Mutating a minibinder against bacterial acylphosphatase

The starting design is a 63-residue minibinder that rests its second and third helices and its C-terminal tail against a bacterial acylphosphatase. All structures and binding outcomes described here are computed, and none has been measured.

Target sequence: MNLHRKILVRGRVQGVGFRDATWRKAMELGILGSVRNLDDGRVEILASAKSELMEQFENWCRNGPPHARVDQIQISESSSVDFLEFRVEY

Starting binder sequence: DYKAEAKYLIERDPEALERLLRFLYREYRANRNNPEAFFYYASALDYAEDLYYKRYRRPVRYR

Computed backbone of the complex, before any changes:
């Protein structure tokens, strides 16, 4: 059974390859969902995965890619949408 | 200045803009161990991707 999480990432997280790196990590772990930049400077990630893989993915998001500075992460339940892949959105 | 080039190309030559996007993606990836170059290309890539999507309503796929 898949968990469905909304992950909001705050910090120096736009213009640093965060969306691309998130996509690569999701491909590595088999995470379904999406990532996009928000107008307020945050990155929004919607993720669907089994508990063990979701935990690994969330832990990665706490640090992000090497050139990002993640100041805060907020994780909440999201609606159970059936994603077919992980996409970078705009 | 790649942001200026993207602005020039968006209305004149979308195929050239797609080639610029693929170039910027390669450079961003290639320079992950060079912070100054990395941020230069990553910033330009983010800008050009958003510009392209806003105009054509579809992403460029690199992968």
């Amino acid at each position: 059974m898949n968990l469905h999480r909304k992950i909001l990432v705050r910090g120096r997280v736009q213009g640093v390859g965060f969306r691309d790196a998130t996509w690569r990590k999701a491909m590595e772990l088999g995470i379904l969902g999406s990532v996009r930049n928000l107008d307020d400077g945050r990155v929004e990630i919607l993720a669907s995965a089994k508990s063990e893989l979701m935990e690994q993915f969330e832990n990665w998001c706490r640090n992000g890619p090497p050139h990002a500075r993640v100041d805060q992460i907020q994780i909440s339940e999201s609606s159970s949408v059936d994603f077919l892949e992980f996409r970078v959105e705009y | 200045d790649y942001k200026a080039e993207a602005k020039y190309l968006i209305e004149r030559d979308p195929e050239a803009l797609e080639r610029l996007l693929r170039f910027l993606y390669r450079e961003y990836r290639a320079n992950r161990n060079n912070p100054e170059a990395f941020f230069y290309y990553a910033s330009a890539l983010d800008y050009a991707e958003d510009l392209y999507y806003k105009r054509y309503r579809r992403p460029v796929r690199y992968r």

The binder's third helix follows a target loop, with F38, F39 and A42 against target V16, and D46 hydrogen bonded to the backbone of target G15. Binder D46, E49 and D50 pair with target R19. From the second helix, Y25 and Y28 hydrogen bond to target D20, while the tail reaches target W23 and Y90. This design is the first lead, and each candidate is made from the current lead and compared with it. Mutations always refer to binder positions.

The first candidate combines Y28->E, R29->M and D46->T, which seem to hurt predicted binding. No reliable bound structure emerges, so only the old contacts offer clues. Glutamate brings a negative charge to where the tyrosine met target D20, and threonine cannot replace the aspartate's salt bridge to target R19. Either could contribute.

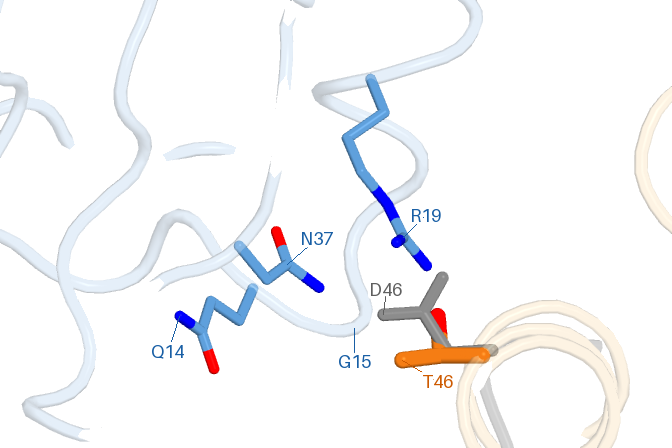
D46->T beside target Q14, G15, R19 and N37, with the old side chain in gray, the new one in orange and target residues in blue. Throughout, dashed lines are the polar contacts of just the one model drawn; the discussion ignores those that don't recur across predictions.

With P35->N, F38->L and D50->W, the prediction places the binder far below the current lead. In the lead, P35 and F38 lie against target H67, and D50 pairs with target R19. The mutations alter both nonpolar contacts and trade a charge for a bulky ring, but the candidate's placement is too uncertain to show which matters.

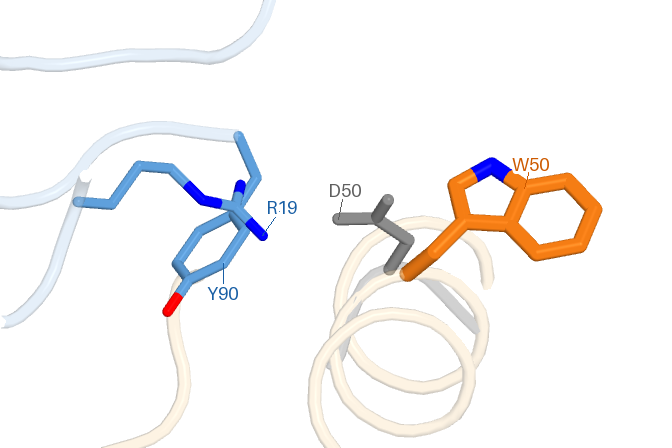
D50->W near target R19 and Y90, with the candidate laid onto the lead's pose.

Following R29->L, A42->K and R61->P, the binder is expected to hold the target much less tightly. It finds no convincing pose. In the lead, R29 touches target R24, R61 has no steady partner, and the small A42 sits against target V16. A long, charged lysine plausibly fits that nonpolar spot badly, although its effect is not isolated.

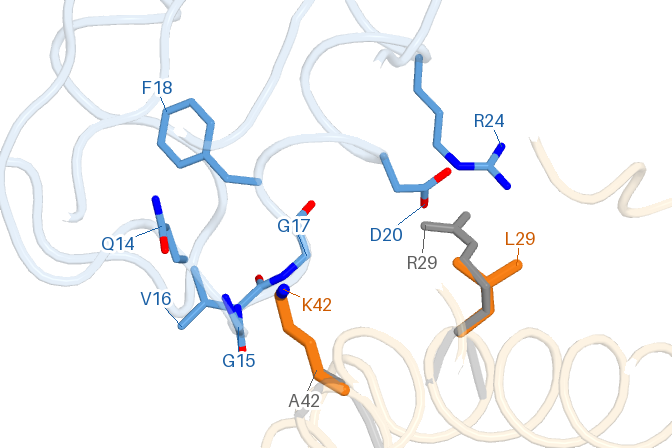
A42->K and R29->L, laid onto the lead's pose, near target Q14 to F18, D20 and R24.

Given Y28->D alone, predicted binding drops sharply. The tyrosine covers target G17 and D20 and hydrogen bonds to the latter, whereas the aspartate version cannot be placed with confidence. Aspartate is probably too short to cover that surface, and its charge would repel target D20.

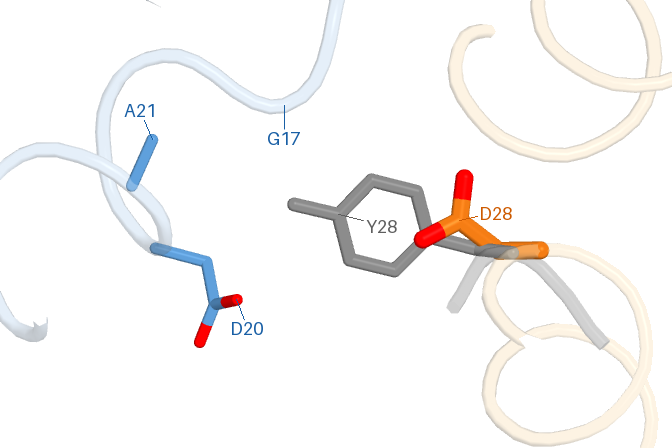
Y28->D beside target G17, D20 and A21.

The computed effect of R32->V on binding is positive. This loop position keeps its backbone hydrogen bond to target H67, and valine adds packing against target P66. A compact hydrophobic group likely suits the proline ring better than a flexible, charged one. This candidate becomes the current lead.

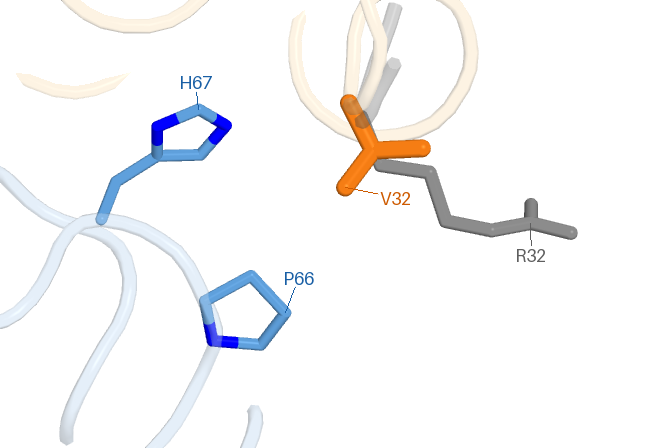
R32->V beside target P66 and H67.

Together, A42->L, S43->D and D46->L appear to do great harm to modelled binding. The binder adopts a different pose: position 42 leaves target V16 for W23 and V88, and binder D43 pairs with target R24 while lying near the like-charged D20. Leucine at 46 loses both the hydrogen bond to target G15 and the salt bridge to R19. The new contacts evidently fail to make up for the original arrangement.

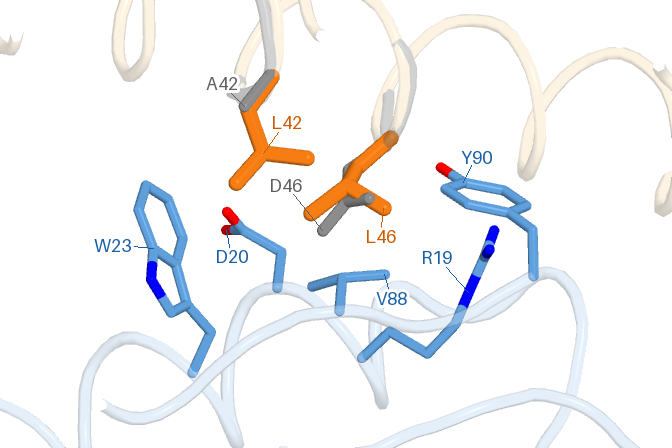
D46->L and A42->L near target R19, D20, W23, V88 and Y90, with the lead laid onto the new pose.

A candidate carrying V32->T, P35->L and F38->L ranks far below the current lead in predicted binding. Binder L35 still touches target H67, but T32 loses the contacts with target P66 and H67, and L38 no longer rests steadily on target V16 or H67. Weaker packing across this patch is a likely cause, which a new hydrogen bond from binder R63 to target Y90 does not offset.

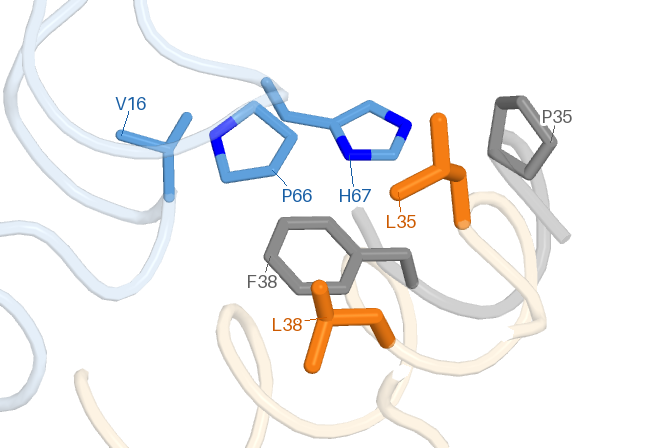
F38->L and P35->L beside target V16, P66 and H67.

After F39->L, the binder is predicted to bind more tightly. Leucine retains the packing on target V16 and H67 and gives up that on R12. Although binder F38 slips off target V16, binder Y28 and S43 gain hydrogen bonds to the backbone of target G17 and G15, respectively. The smaller side chain may let the helix settle closer to the loop. The mutation is carried forward.

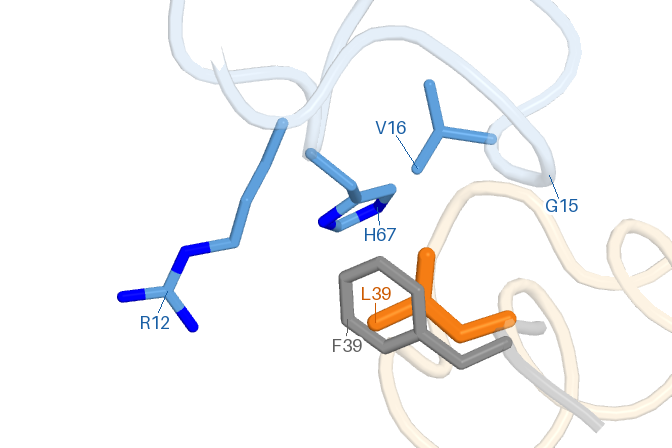
F39->L among target R12, G15, V16 and H67.

With F38->L, A42->L and R63->K, computed binding falls steeply. The original residues lie against target H67, V16 and W23, respectively, and the candidate has no dependable pose. Crowding at position 42 is a reasonable suspicion, as is the loss of the ring at 38, but the two cannot be separated here.

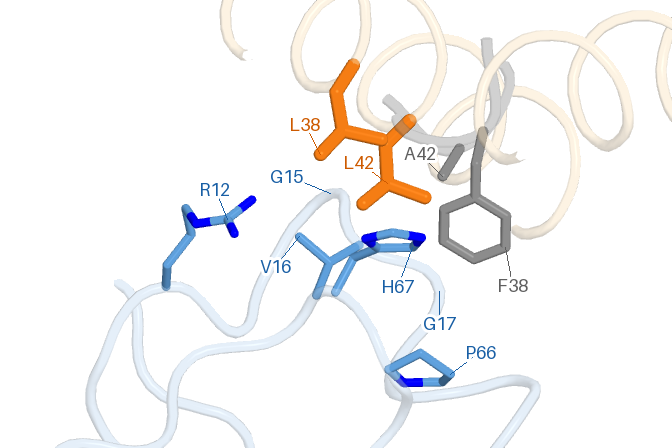
A42->L and F38->L near target R12, G15 to G17, P66 and H67.

The combination L17->A, P35->E and R63->F has a positive effect on predicted binding. Binder E35 preserves the contact with target H67 and adds a salt bridge to target R12. Phenylalanine at 63 rests on target W23 as arginine did, and binder position 17 has no steady contact in either form. The new charge pair is the most visible explanation, though it is not tested alone. All three mutations enter the current lead.

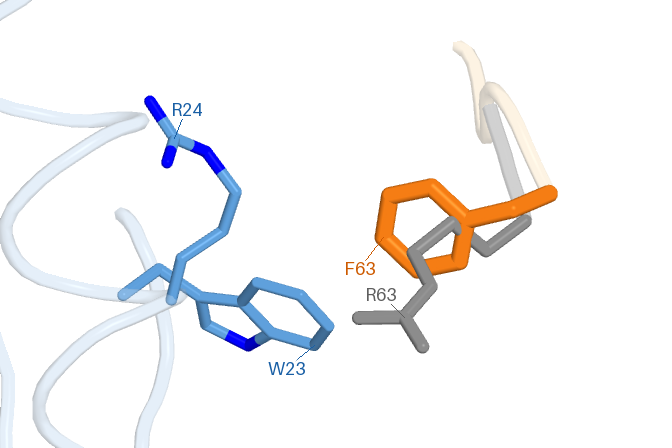
R63->F beside target W23 and R24.

In the model, Y28->R, F38->L and D46->W seem to hurt binding severely. No trustworthy complex forms. The mutations remove the tyrosine that bonds to target G17, D20 and R24, the ring against target H67, and the aspartate that holds target G15 and R19. Disturbing so much of the interface at once is probably more than the pose can tolerate.

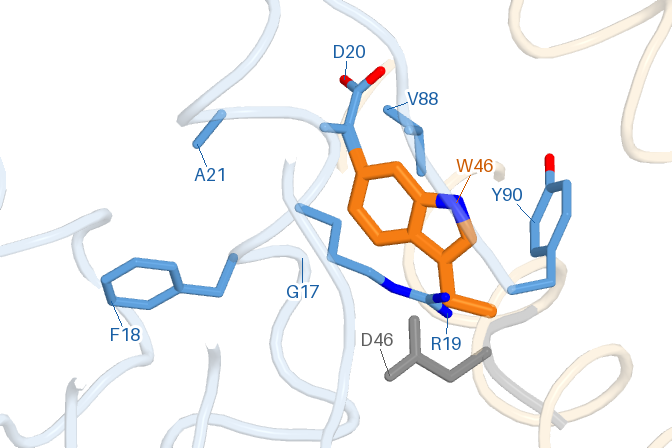
D46->W with target G17 to A21, V88 and Y90.

The prediction for V32->Y puts it below the current lead. Tyrosine keeps valine's contacts with target P66 and H67, and binder F38 regains target V16, but binder Y28 loses its hydrogen bonds to target G17 and R24. The larger ring may nudge the neighboring helix, so a mutation can preserve its own contacts and still carry a cost.

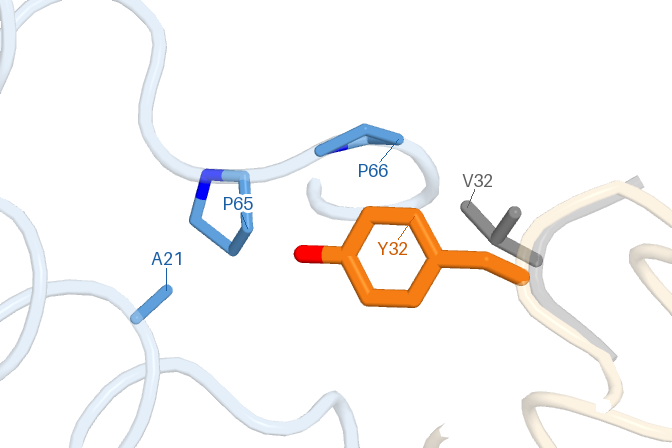
V32->Y beside target A21, P65 and P66.

Following F63->R, the binder is expected to bind about as tightly as the current lead. Arginine stays on target W23, reaches V88 and forms a salt bridge with D20, while binder Y28 loses its hydrogen bond to target R24. The gains and the loss may roughly cancel, and the lead keeps F63.

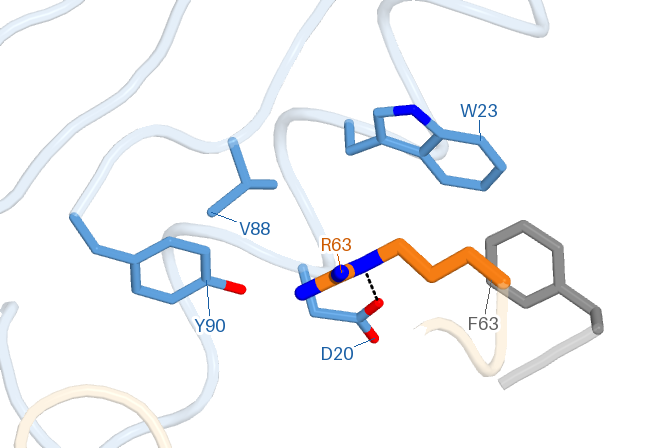
F63->R among target D20, W23, V88 and Y90.

Given A42->M, modelled binding drops a long way. Alanine touches only target V16, whereas methionine spreads over G15, V16 and G17. Binder Y28 loses its hold on target G17 and R24, even as new contacts appear elsewhere, including a salt bridge from binder R29 to target D20. The longer side chain seems to compete with the tyrosine for space on the loop.

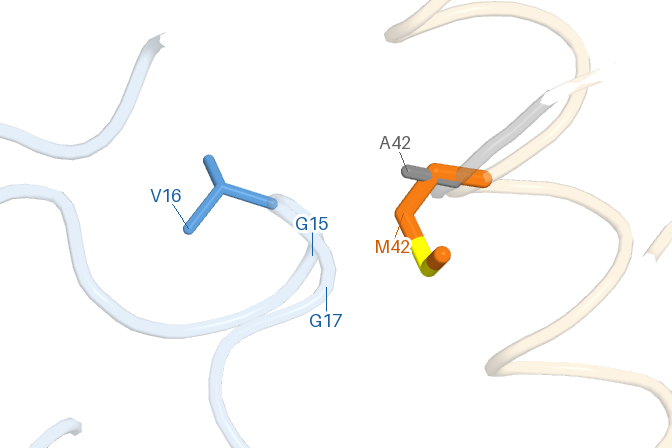
A42->M against target G15, V16 and G17.

The predicted effect of Y40->E, R61->F and F63->R is positive. Binder R63 again meets target D20, W23 and V88, now adding a backbone-to-backbone hydrogen bond with V88 and a hydrogen bond to Y90. Binder F61 only grazes target Y90, and position 40 has no steady contact before or after. Binder E49 exchanges its salt bridge to target R19 for a hydrogen bond to Y90, and binder Y28 loses its bond to target G17. Since F63->R alone is neutral, one or both companion mutations probably matter, perhaps by seating the tail. This candidate becomes the current lead.

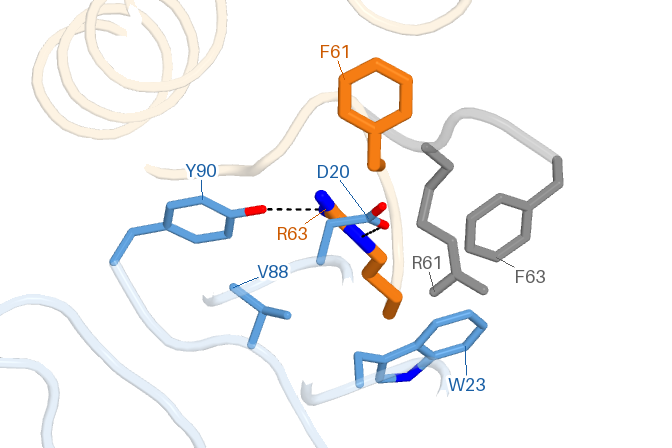
F63->R and R61->F near target D20, W23, V88 and Y90, with the earlier binder laid onto the new pose.

Introducing I10->V, E35->P and E40->Y appears to weaken computed binding. Proline still touches target H67 but cannot pair with target R12, which supports a role for the acid at 35. Binder positions 10 and 40 make no steady target contact in either form. Binder R63 also loses its backbone bond to target V88, a change that the mutated residues' contacts do not explain.

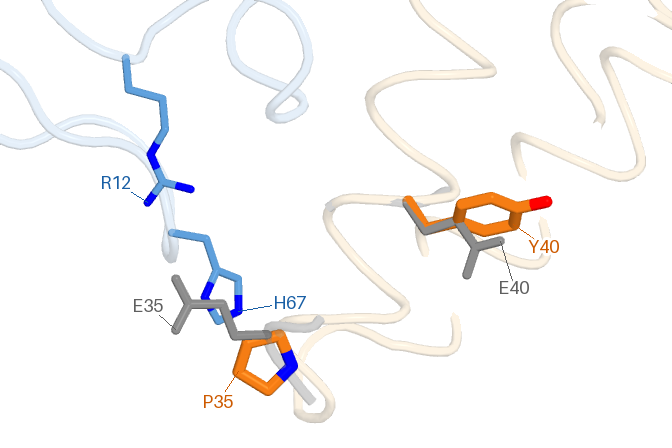
E35->P and E40->Y, shown with target R12 and H67.

On its own, A42->F lands far below the current lead in predicted binding. Like methionine, the ring extends beyond target V16 onto G15 and G17. Binder Y28 comes off target G17, and binder Y25 loses both its packing and its hydrogen bond with target D20. The two single mutations suggest that this site has room only for a small side chain.

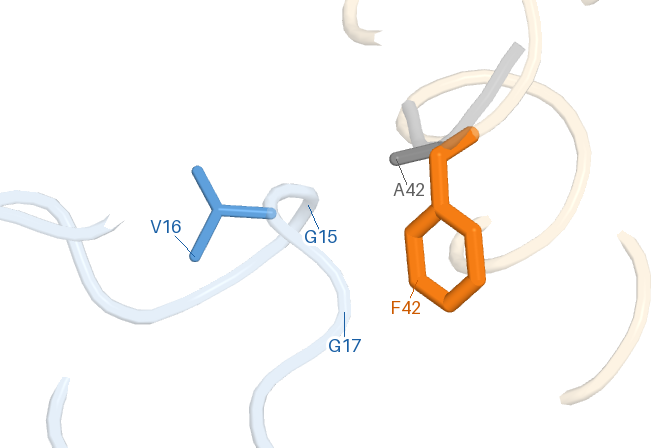
A42->F against target G15, V16 and G17.

With Y25->G, E35->K and E49->N, the binder is predicted to bind far less tightly. Glycine gives up the contacts with target D20 and may also destabilize the helix. Lysine puts a positive charge beside target R12 in place of a salt bridge, and asparagine touches target Y90 without hydrogen bonding to it. Binder D46 also loses its links to target R19 and N37, so the damage is plausibly shared.

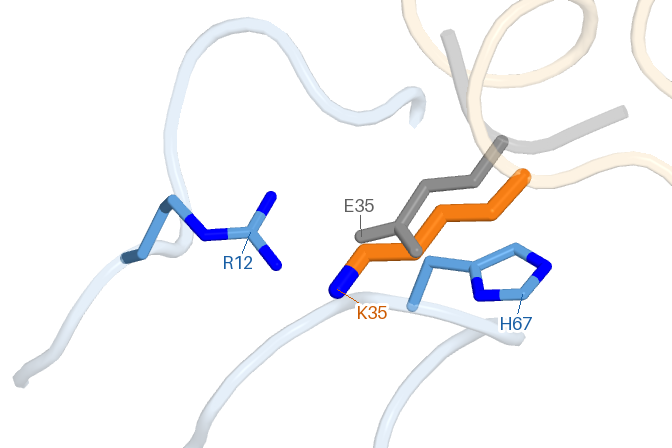
E35->K beside target R12 and H67.

The best design overall is the lead produced by Y40->E, R61->F and F63->R, and its predicted binding is far better than that of the start. With R63 restored, its net mutations are L17->A, R32->V, P35->E, F39->L, Y40->E and R61->F, and its interface is modelled with confidence.

Final binder sequence: DYKAEAKYLIERDPEAAERLLRFLYREYRANVNNEEAFLEYASALDYAEDLYYKRYRRPVFYR

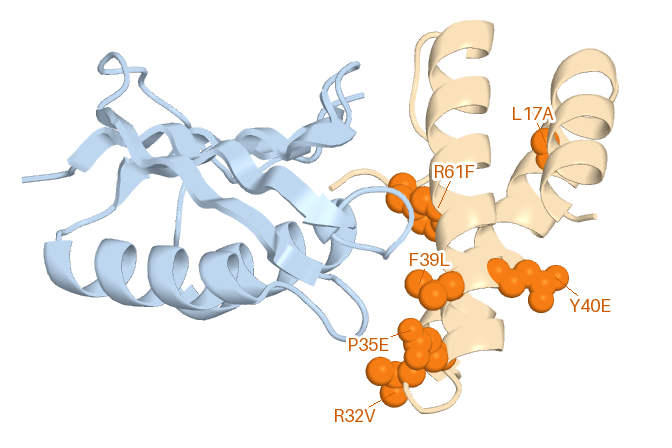
The final complex, with the target in pale blue, the binder in pale orange and side chains that differ from the start as orange spheres.

The predictions favor a binder that fits closely around the target loop from G15 to G17. That means a small alanine at binder position 42, leucine in preference to phenylalanine at 39, and a tyrosine at 28 that covers target G17 and bonds to D20. Against target P66, a compact valine at 32 does better than arginine or tyrosine. Binder Y25 and F38 also look worth keeping, though they are changed only alongside other residues.

Around this center, the predictions favor complementary charges and hydrogen bonds, mostly on the evidence of combined mutations. Acids at binder positions 46 and 50 face target R19, a glutamate at 35 faces target R12, and another at 49 bonds to target Y90. Binder position 63 can cover target W23 with phenylalanine or arginine, the latter also reaching target D20 and V88. The changes to avoid are bulk at binder position 42, an acid at 28, a positive charge at 35 and loss of the aspartate at 46.